Shaping a minibinder against a GIY-YIG domain protein

A phenylalanine sits on a short helix of the target, a bacterial GIY-YIG domain-containing protein, in a site that also takes in a loop, hydrophobic strand residues and several positive charges. A 94-residue minibinder meets this surface with its second and third helices. All structures and binding outcomes here are computed, not measured.

Target: MNEAILYILYSPLHKAIKIGISDISGRRFASHRTKGWILIKYWHFFERDKARQVESIVLNTLRQRHGHFLDKADMPQNGYTETFDASKITRRALIRMVNKAIKES

Starting binder: MSLDELYKEAKADADALREAYRESGASDKHVREKAQLPMNLFENIDNVYKAYKKKKKKKDDDDDDEEVELYREVFKDAAKYIKDFREDFVKENQ

In silico complex, binder last:
Amino acid sequence: MNEAILYILYSPLHKAIKIGISDISGRRFASHRTKGWILIKYWHFFERDKARQVESIVLNTLRQRHGHFLDKADMPQNGYTETFDASKITRRALIRMVNKAIKES
Amino acid sequence: MSLDELYKEAKADADALREAYRESGASDKHVREKAQLPMNLFENIDNVYKAYKKKKKKKDDDDDDEEVELYREVFKDAAKYIKDFREDFVKENQ
Repeated sequence: MNEAILYILYSPLHKAIKIGISDISGRRFASHRTKGWILIKYWHFFERDKARQVESIVLNTLRQRHGHFLDKADMPQNGYTETFDASKITRRALIRMVNKAIKES
Repeated sequence: MSLDELYKEAKADADALREAYRESGASDKHVREKAQLPMNLFENIDNVYKAYKKKKKKKDDDDDDEEVELYREVFKDAAKYIKDFREDFVKENQ
């Protein structure tokens, strides 16, 4: 199966928000849970390539406006370059960006 | 529904799914992999629920209404997915 989920996580500790992709099991976001990341929203895709396309659109927009937030010292596990300051980008705004990217794809 | 009620419902459905999965004897990799998602969704709201209760117990707290409503949406989405998955799983394995 080529199914995937696109997910948004929030870290209360870092005041950071993150976007990513996991297989259908949710294993990738679950691994971040042990570091205090909370799953805020997820989208199920029947095709992983579609999920990557949506993620790329959202990440390009976010990086143009904000740059990444956490560095390797803050988040030693993978994914620190996909984090953004939650005080500047609300969880709801990121959800709207994903939904818009889905409609435009 | 309140966060307490959504949590209780999701926990009951997750527990029932875990039992149904165990009884089914399913060993197919795809079935096993798909069944992990509802369990991971429950673990997520379990962590959120415990953190929420700890924060509320700590103080007479004027939680951001936006934050509480977001948590409610997270619980609704998870509870619905877990319930639907459990119902489909039971149906397909009976």

Each step makes substitutions in the parent, the best design so far, and is compared with it.

Q: Binder L70, on helix 3, rests against target I40 and R91. Is binding predicted to be better with L70→R?

A: No, far worse, and no reliable bound arrangement emerges. Arginine probably spoils a hydrophobic contact while bringing positive charge near target R91.

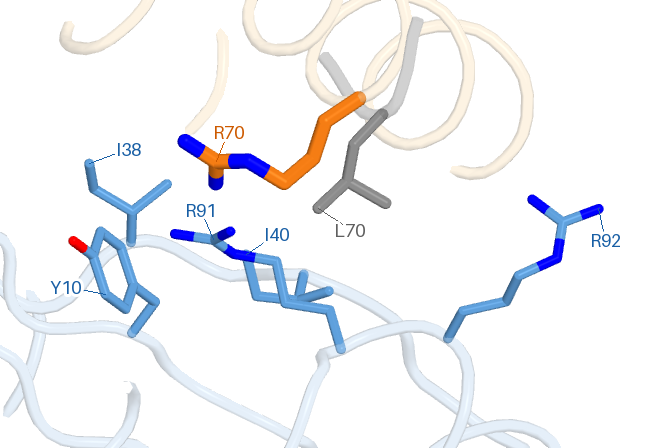
L70→R near target I40, R91 and R92, with the old side chain gray, the new one orange and target residues blue. Each close-up shows one of several predicted models, with close polar atoms joined by dashes; the text counts only contacts that most of the models share.

Q: On helix 2, binder H30 touches target M1, and binder N44 hydrogen-bonds to the backbone of target L39. Would H30→R with N44→V make a stronger or weaker candidate?

A: Much weaker, the prediction suggests, with no clear placement on the target. Valine's side chain cannot hydrogen-bond, though this pair alone cannot assign blame.

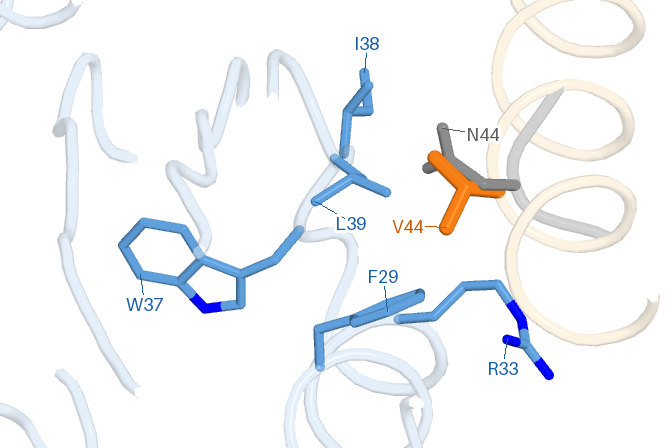
N44→V laid onto the parent's pose, near target F29 and L39.

Q: Binder Q36 touches target S25. Binder L37 shares a backbone hydrogen bond with that serine and nestles against target I5 and F29, while binder E67 has no steady partner. Are Q36→R, L37→K and E67→V likely to strengthen binding?

A: No, they are predicted to weaken it greatly, leaving no dependable complex. Lysine in a hydrophobic patch is one plausible cause.

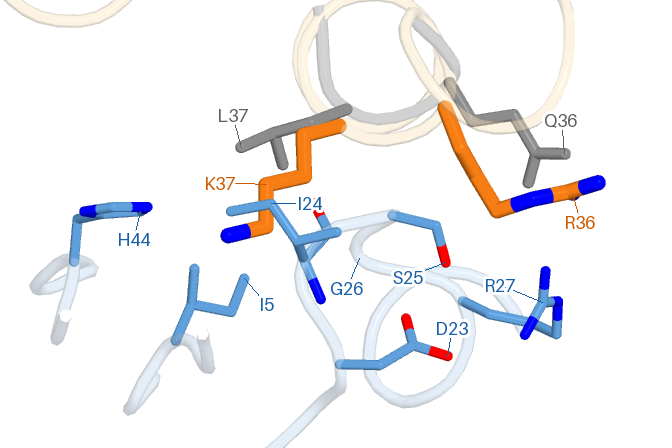
L37→K and Q36→R laid onto the parent's pose, near target I5 and S25.

Q: Binder K34 leans on target I24, binder N44 bonds to target L39, and binder E66 makes no lasting contact. Is combining K34→Q, N44→K and E66→R neutral for predicted binding?

A: No, it is highly detrimental, and the binder's position becomes uncertain. Lysine may be too long to replace asparagine's backbone bond, though the other substitutions could contribute.

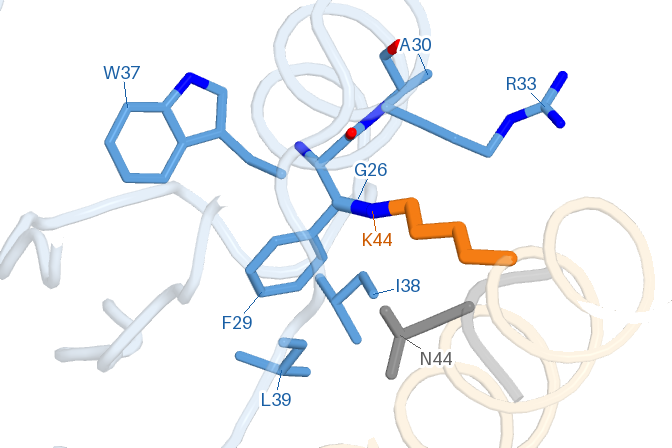
N44→K near target F29, R33 and L39.

Q: Binder K34 and L37 lie along the target loop holding I24 and S25, while binder E69 lacks a regular partner. Do K34→L, L37→K and E69→A improve predicted binding?

A: No, this is a large regression, without a convincing bound structure. Lysine at binder position 37 is again a suspect, but it is not tested alone.

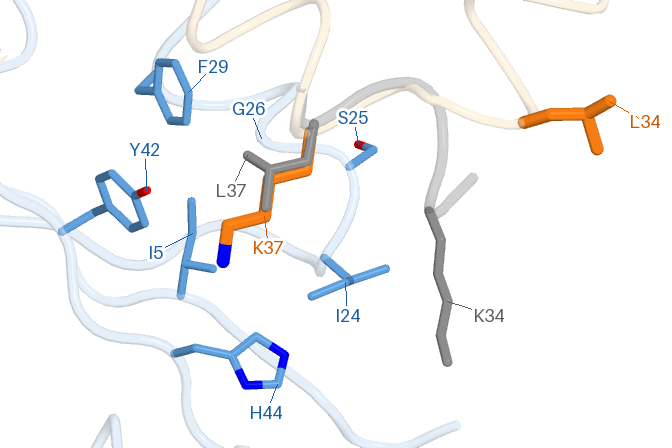
L37→K and K34→L laid onto the parent's pose, near target I5, I24 and F29.

Q: Binder L37 contacts target I5, S25 and F29, binder E43 touches target R33, and binder D77 pairs with target K41. Is modelled binding better with L37→I, E43→K and D77→E?

A: No, worse. Binder I37 touches target I5 and I24 but loses the serine and phenylalanine, binder K43 only grazes target R33, and binder E77 keeps the salt bridge. Isoleucine's early branching and lysine's positive charge may both fit poorly.

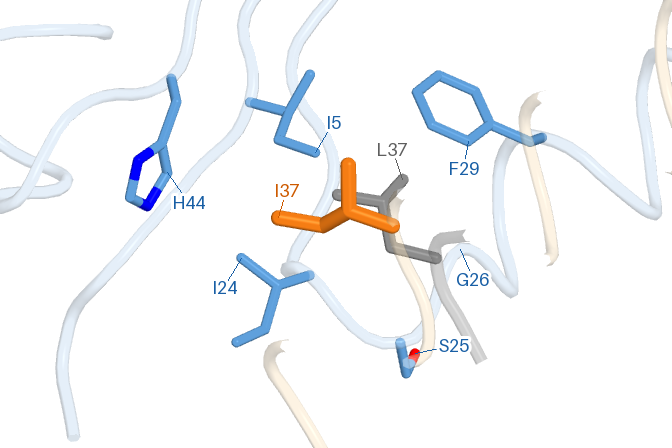
L37→I near target I5, I24, S25 and F29.

Q: Binder N44 both touches target L39 and bonds to its backbone. Would N44→V alone give a stronger or weaker candidate?

A: Much weaker, by prediction, with no trustworthy placement. This substitution is enough to do the damage, probably by removing the hydrogen bond.

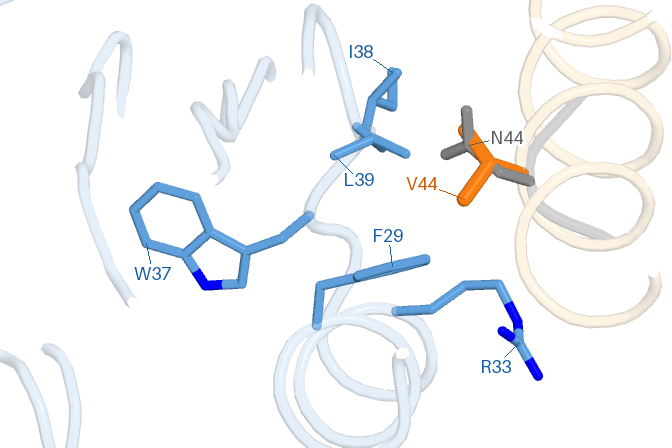
N44→V laid onto the parent's pose, near target I38 and L39.

Q: Aspartate has nearly the shape of binder N44, the partner of target L39. Is N44→D likely to strengthen binding?

A: No, it is expected to weaken it. Binder D44 forms a salt bridge with target R33 instead, and binder L37 loses target S25. Aspartate lacks asparagine's hydrogen-bond donor, and the contacts gained apparently do not compensate.

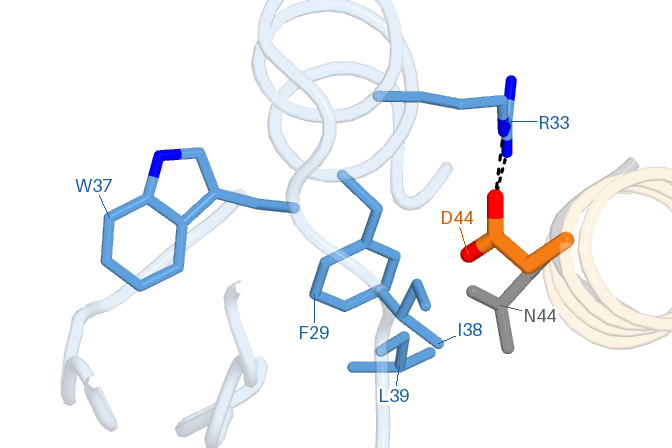
N44→D near target R33 and L39.

Q: Binder E67 and E69, on helix 3, have no steady contact with the target. Is E67→K with E69→I neutral for predicted binding?

A: No, it is very harmful, and no credible complex forms. Direct contacts do not explain this, although losing negative charge near target R91 and R92 might matter.

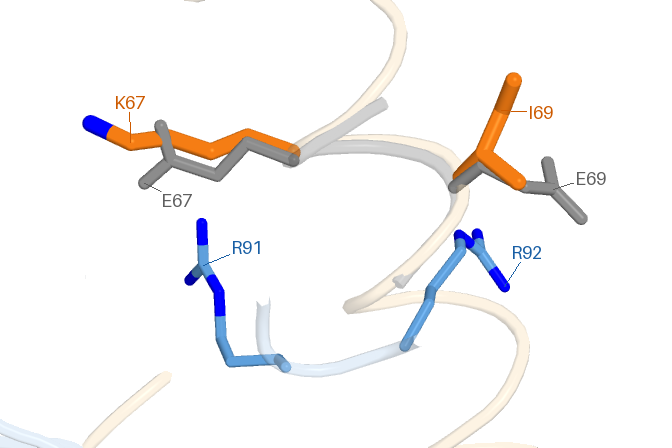
E67→K and E69→I laid onto the parent's pose, with target R91 and R92.

Q: Binder D77 makes a salt bridge with target K41. Does D77→S represent an improvement in computed binding?

A: No, a regression. Serine finds no steady partner and, despite gains elsewhere, the backbone bond from binder L37 to target S25 disappears. An acid probably suits this position because it can pair with the lysine.

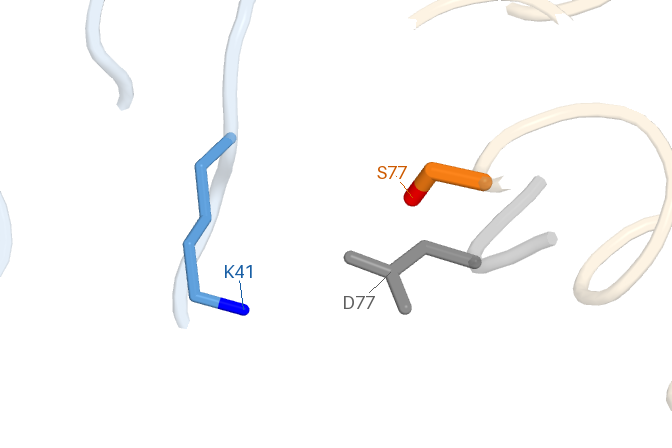
D77→S with target K41.

Q: Binder E43 lies against target R33, and binder V48 against target I38. Is binding expected to be better with E43→Q and V48→E?

A: No, far worse, and the bound arrangement is unresolved. Removing an acid beside arginine and adding one beside isoleucine could both hurt.

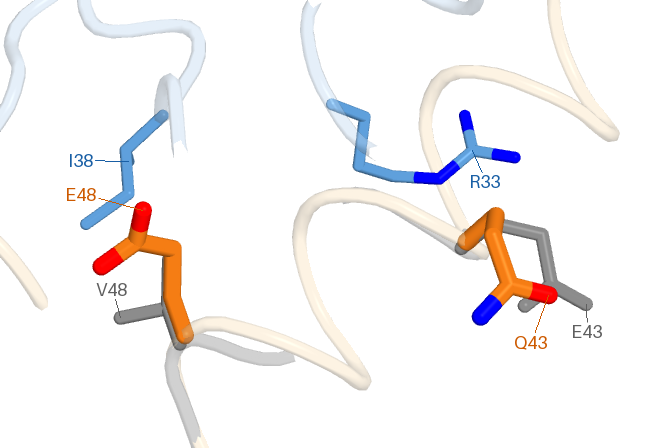
V48→E and E43→Q laid onto the parent's pose, near target R33 and I38.

Q: The parent is still the starting design, whose H30 and V74 touch target M1 and I40, respectively. Would H30→R with V74→I make a stronger or weaker candidate?

A: Stronger, the prediction suggests, and both carry into the new parent. Each keeps its partner, so the contacts offer little explanation. Isoleucine may fill the space beside target I40 more fully, but either substitution could be responsible.

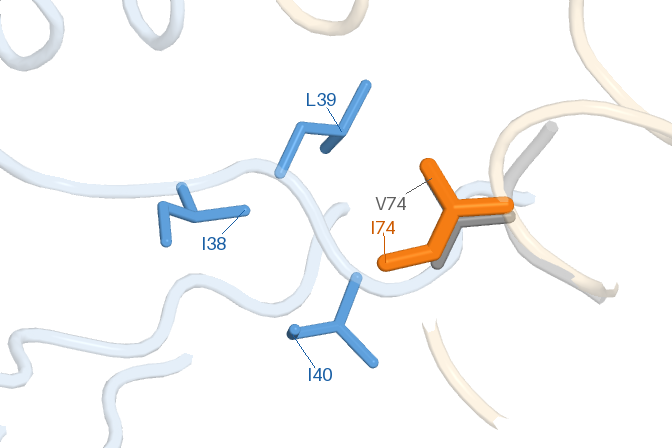
V74→I near target I38, L39 and I40.

Q: Binder R30 meets target M1, binder Q36 meets target S25, and binder L70 meets target I40 and R91. Are R30→M, Q36→G and L70→Q likely to strengthen binding?

A: No, predicted binding falls sharply. All three positions lose most or all of their contact, and binder L37 slips off target F29. Glycine may loosen helix 2, and polar glutamine probably suits target I40 poorly.

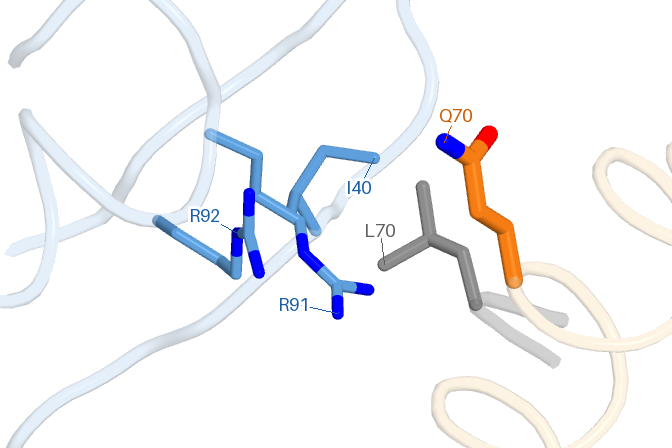
L70→Q near target I40, R91 and R92.

Q: Binder N47, on helix 2, only brushes target R33. Is N47→D neutral as far as predicted binding goes?

A: No, it is beneficial, and joins the parent. Binder D47 settles against target R33 and forms a salt bridge. Unlike the same swap at binder position 44, it gains a charge pair without giving up a backbone bond, which likely explains the difference.

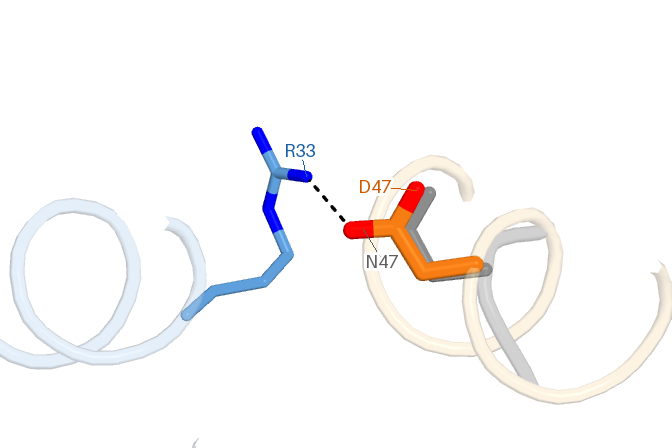
N47→D with target R33.

Q: Binder N40 bonds to the backbone of target S25 and touches target F29 and A30, while binder E73 pairs with target R92. Does N40→M with E73→Q improve modelled binding?

A: No, it is a large regression. Methionine touches target G26, F29 and A30, but both hydrogen bonds to target S25 vanish, and glutamine merely skims target R91. Losing either the bonds or the salt bridge could be to blame.

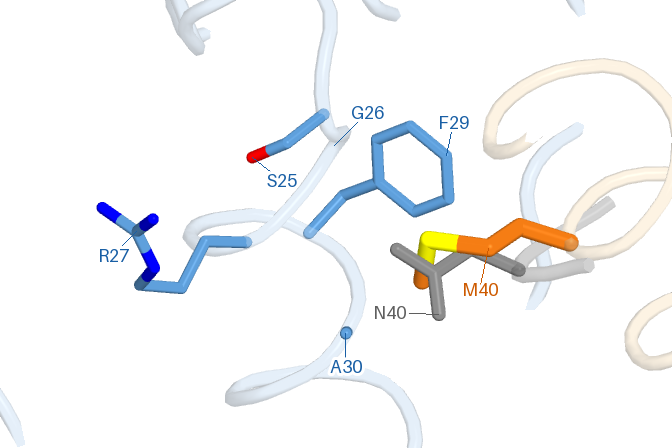
N40→M near target S25, G26, F29 and A30.

Q: Binder L70 still sits against target I40 and R91. Is binding predicted to be better with L70→A?

A: No, worse. Alanine loses target I40 and hardly reaches target R91, and binder E73 loses its salt bridge. Together with the arginine and glutamine variants, this suggests a need for nonpolar bulk.

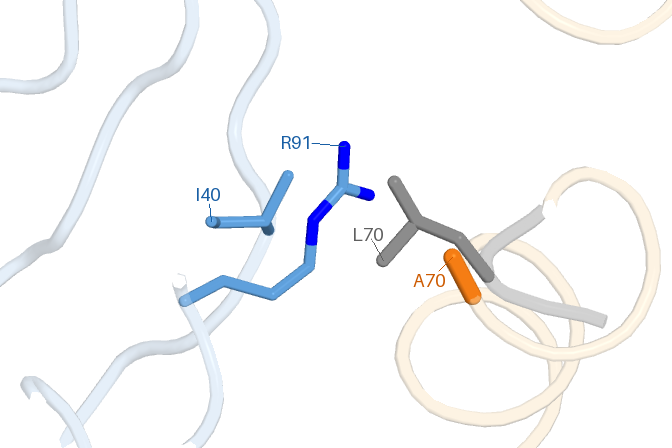
L70→A near target I40 and R91.

Q: Binder E33 touches target I24 and S25, close to the like charge of target D23. Binder L37 contacts target S25 and F29, and binder N93 has no steady partner. Would E33→M, L37→F and N93→Y make a stronger or weaker candidate?

A: Stronger, by prediction, and all three are kept. Binder F37 retains the backbone bond and spreads across target I5, S25, G26, F29, Y42 and H44. Binder M33 lies against target D23 and I24 without the repulsion, while binder Y93 stays unpaired. Fuller packing and charge relief may both help, but their effects cannot be separated.

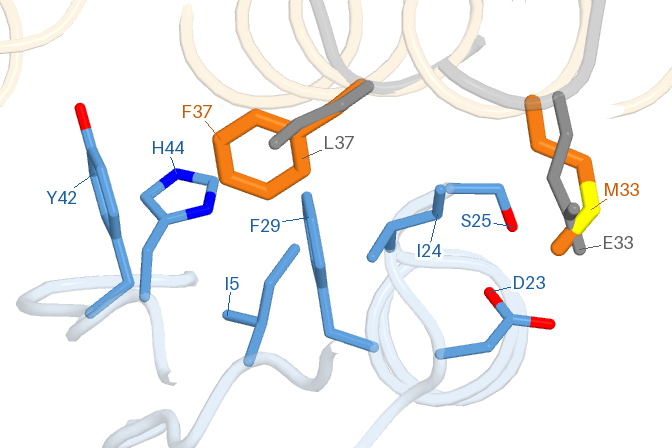
L37→F and E33→M near target D23, I24, F29, Y42 and H44.

The best design carries H30→R, E33→M, L37→F, N47→D, V74→I and N93→Y. It is predicted to bind far better than the start, with a confidently modelled interface in which binder R30 pairs with target E3, binder E73 pairs with target R91, and binder Y81 hydrogen-bonds to target H44.

Final binder: MSLDELYKEAKADADALREAYRESGASDKRVRMKAQFPMNLFENIDDVYKAYKKKKKKKDDDDDDEEVELYREIFKDAAKYIKDFREDFVKEYQ

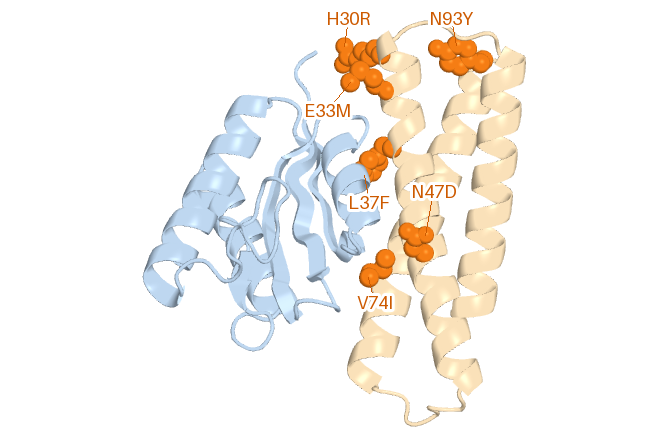
The final complex, with the target pale blue, the binder pale orange and side chains that differ from the start as orange spheres.

Against this target, the predictions favor a large hydrophobic side chain at binder position 37, beside target F29, with phenylalanine in the best design. They favor asparagines at binder positions 40 and 44 to hold the backbone of target S25 and L39, and aliphatic residues at binder positions 48, 70 and 74 to cover target I38 and I40. Around these, acids at binder positions 47, 73 and 77 complement target R33, R91 or R92, and K41, while an uncharged residue seems to suit the spot beside target D23.

The predictions disfavor replacing binder N44, shrinking or charging binder L70, and removing the acid at binder position 77. Less certainly, since the substitutions come in groups, they also disfavor charges at binder positions 37 and 48 and the loss of acids from binder positions 66 to 69.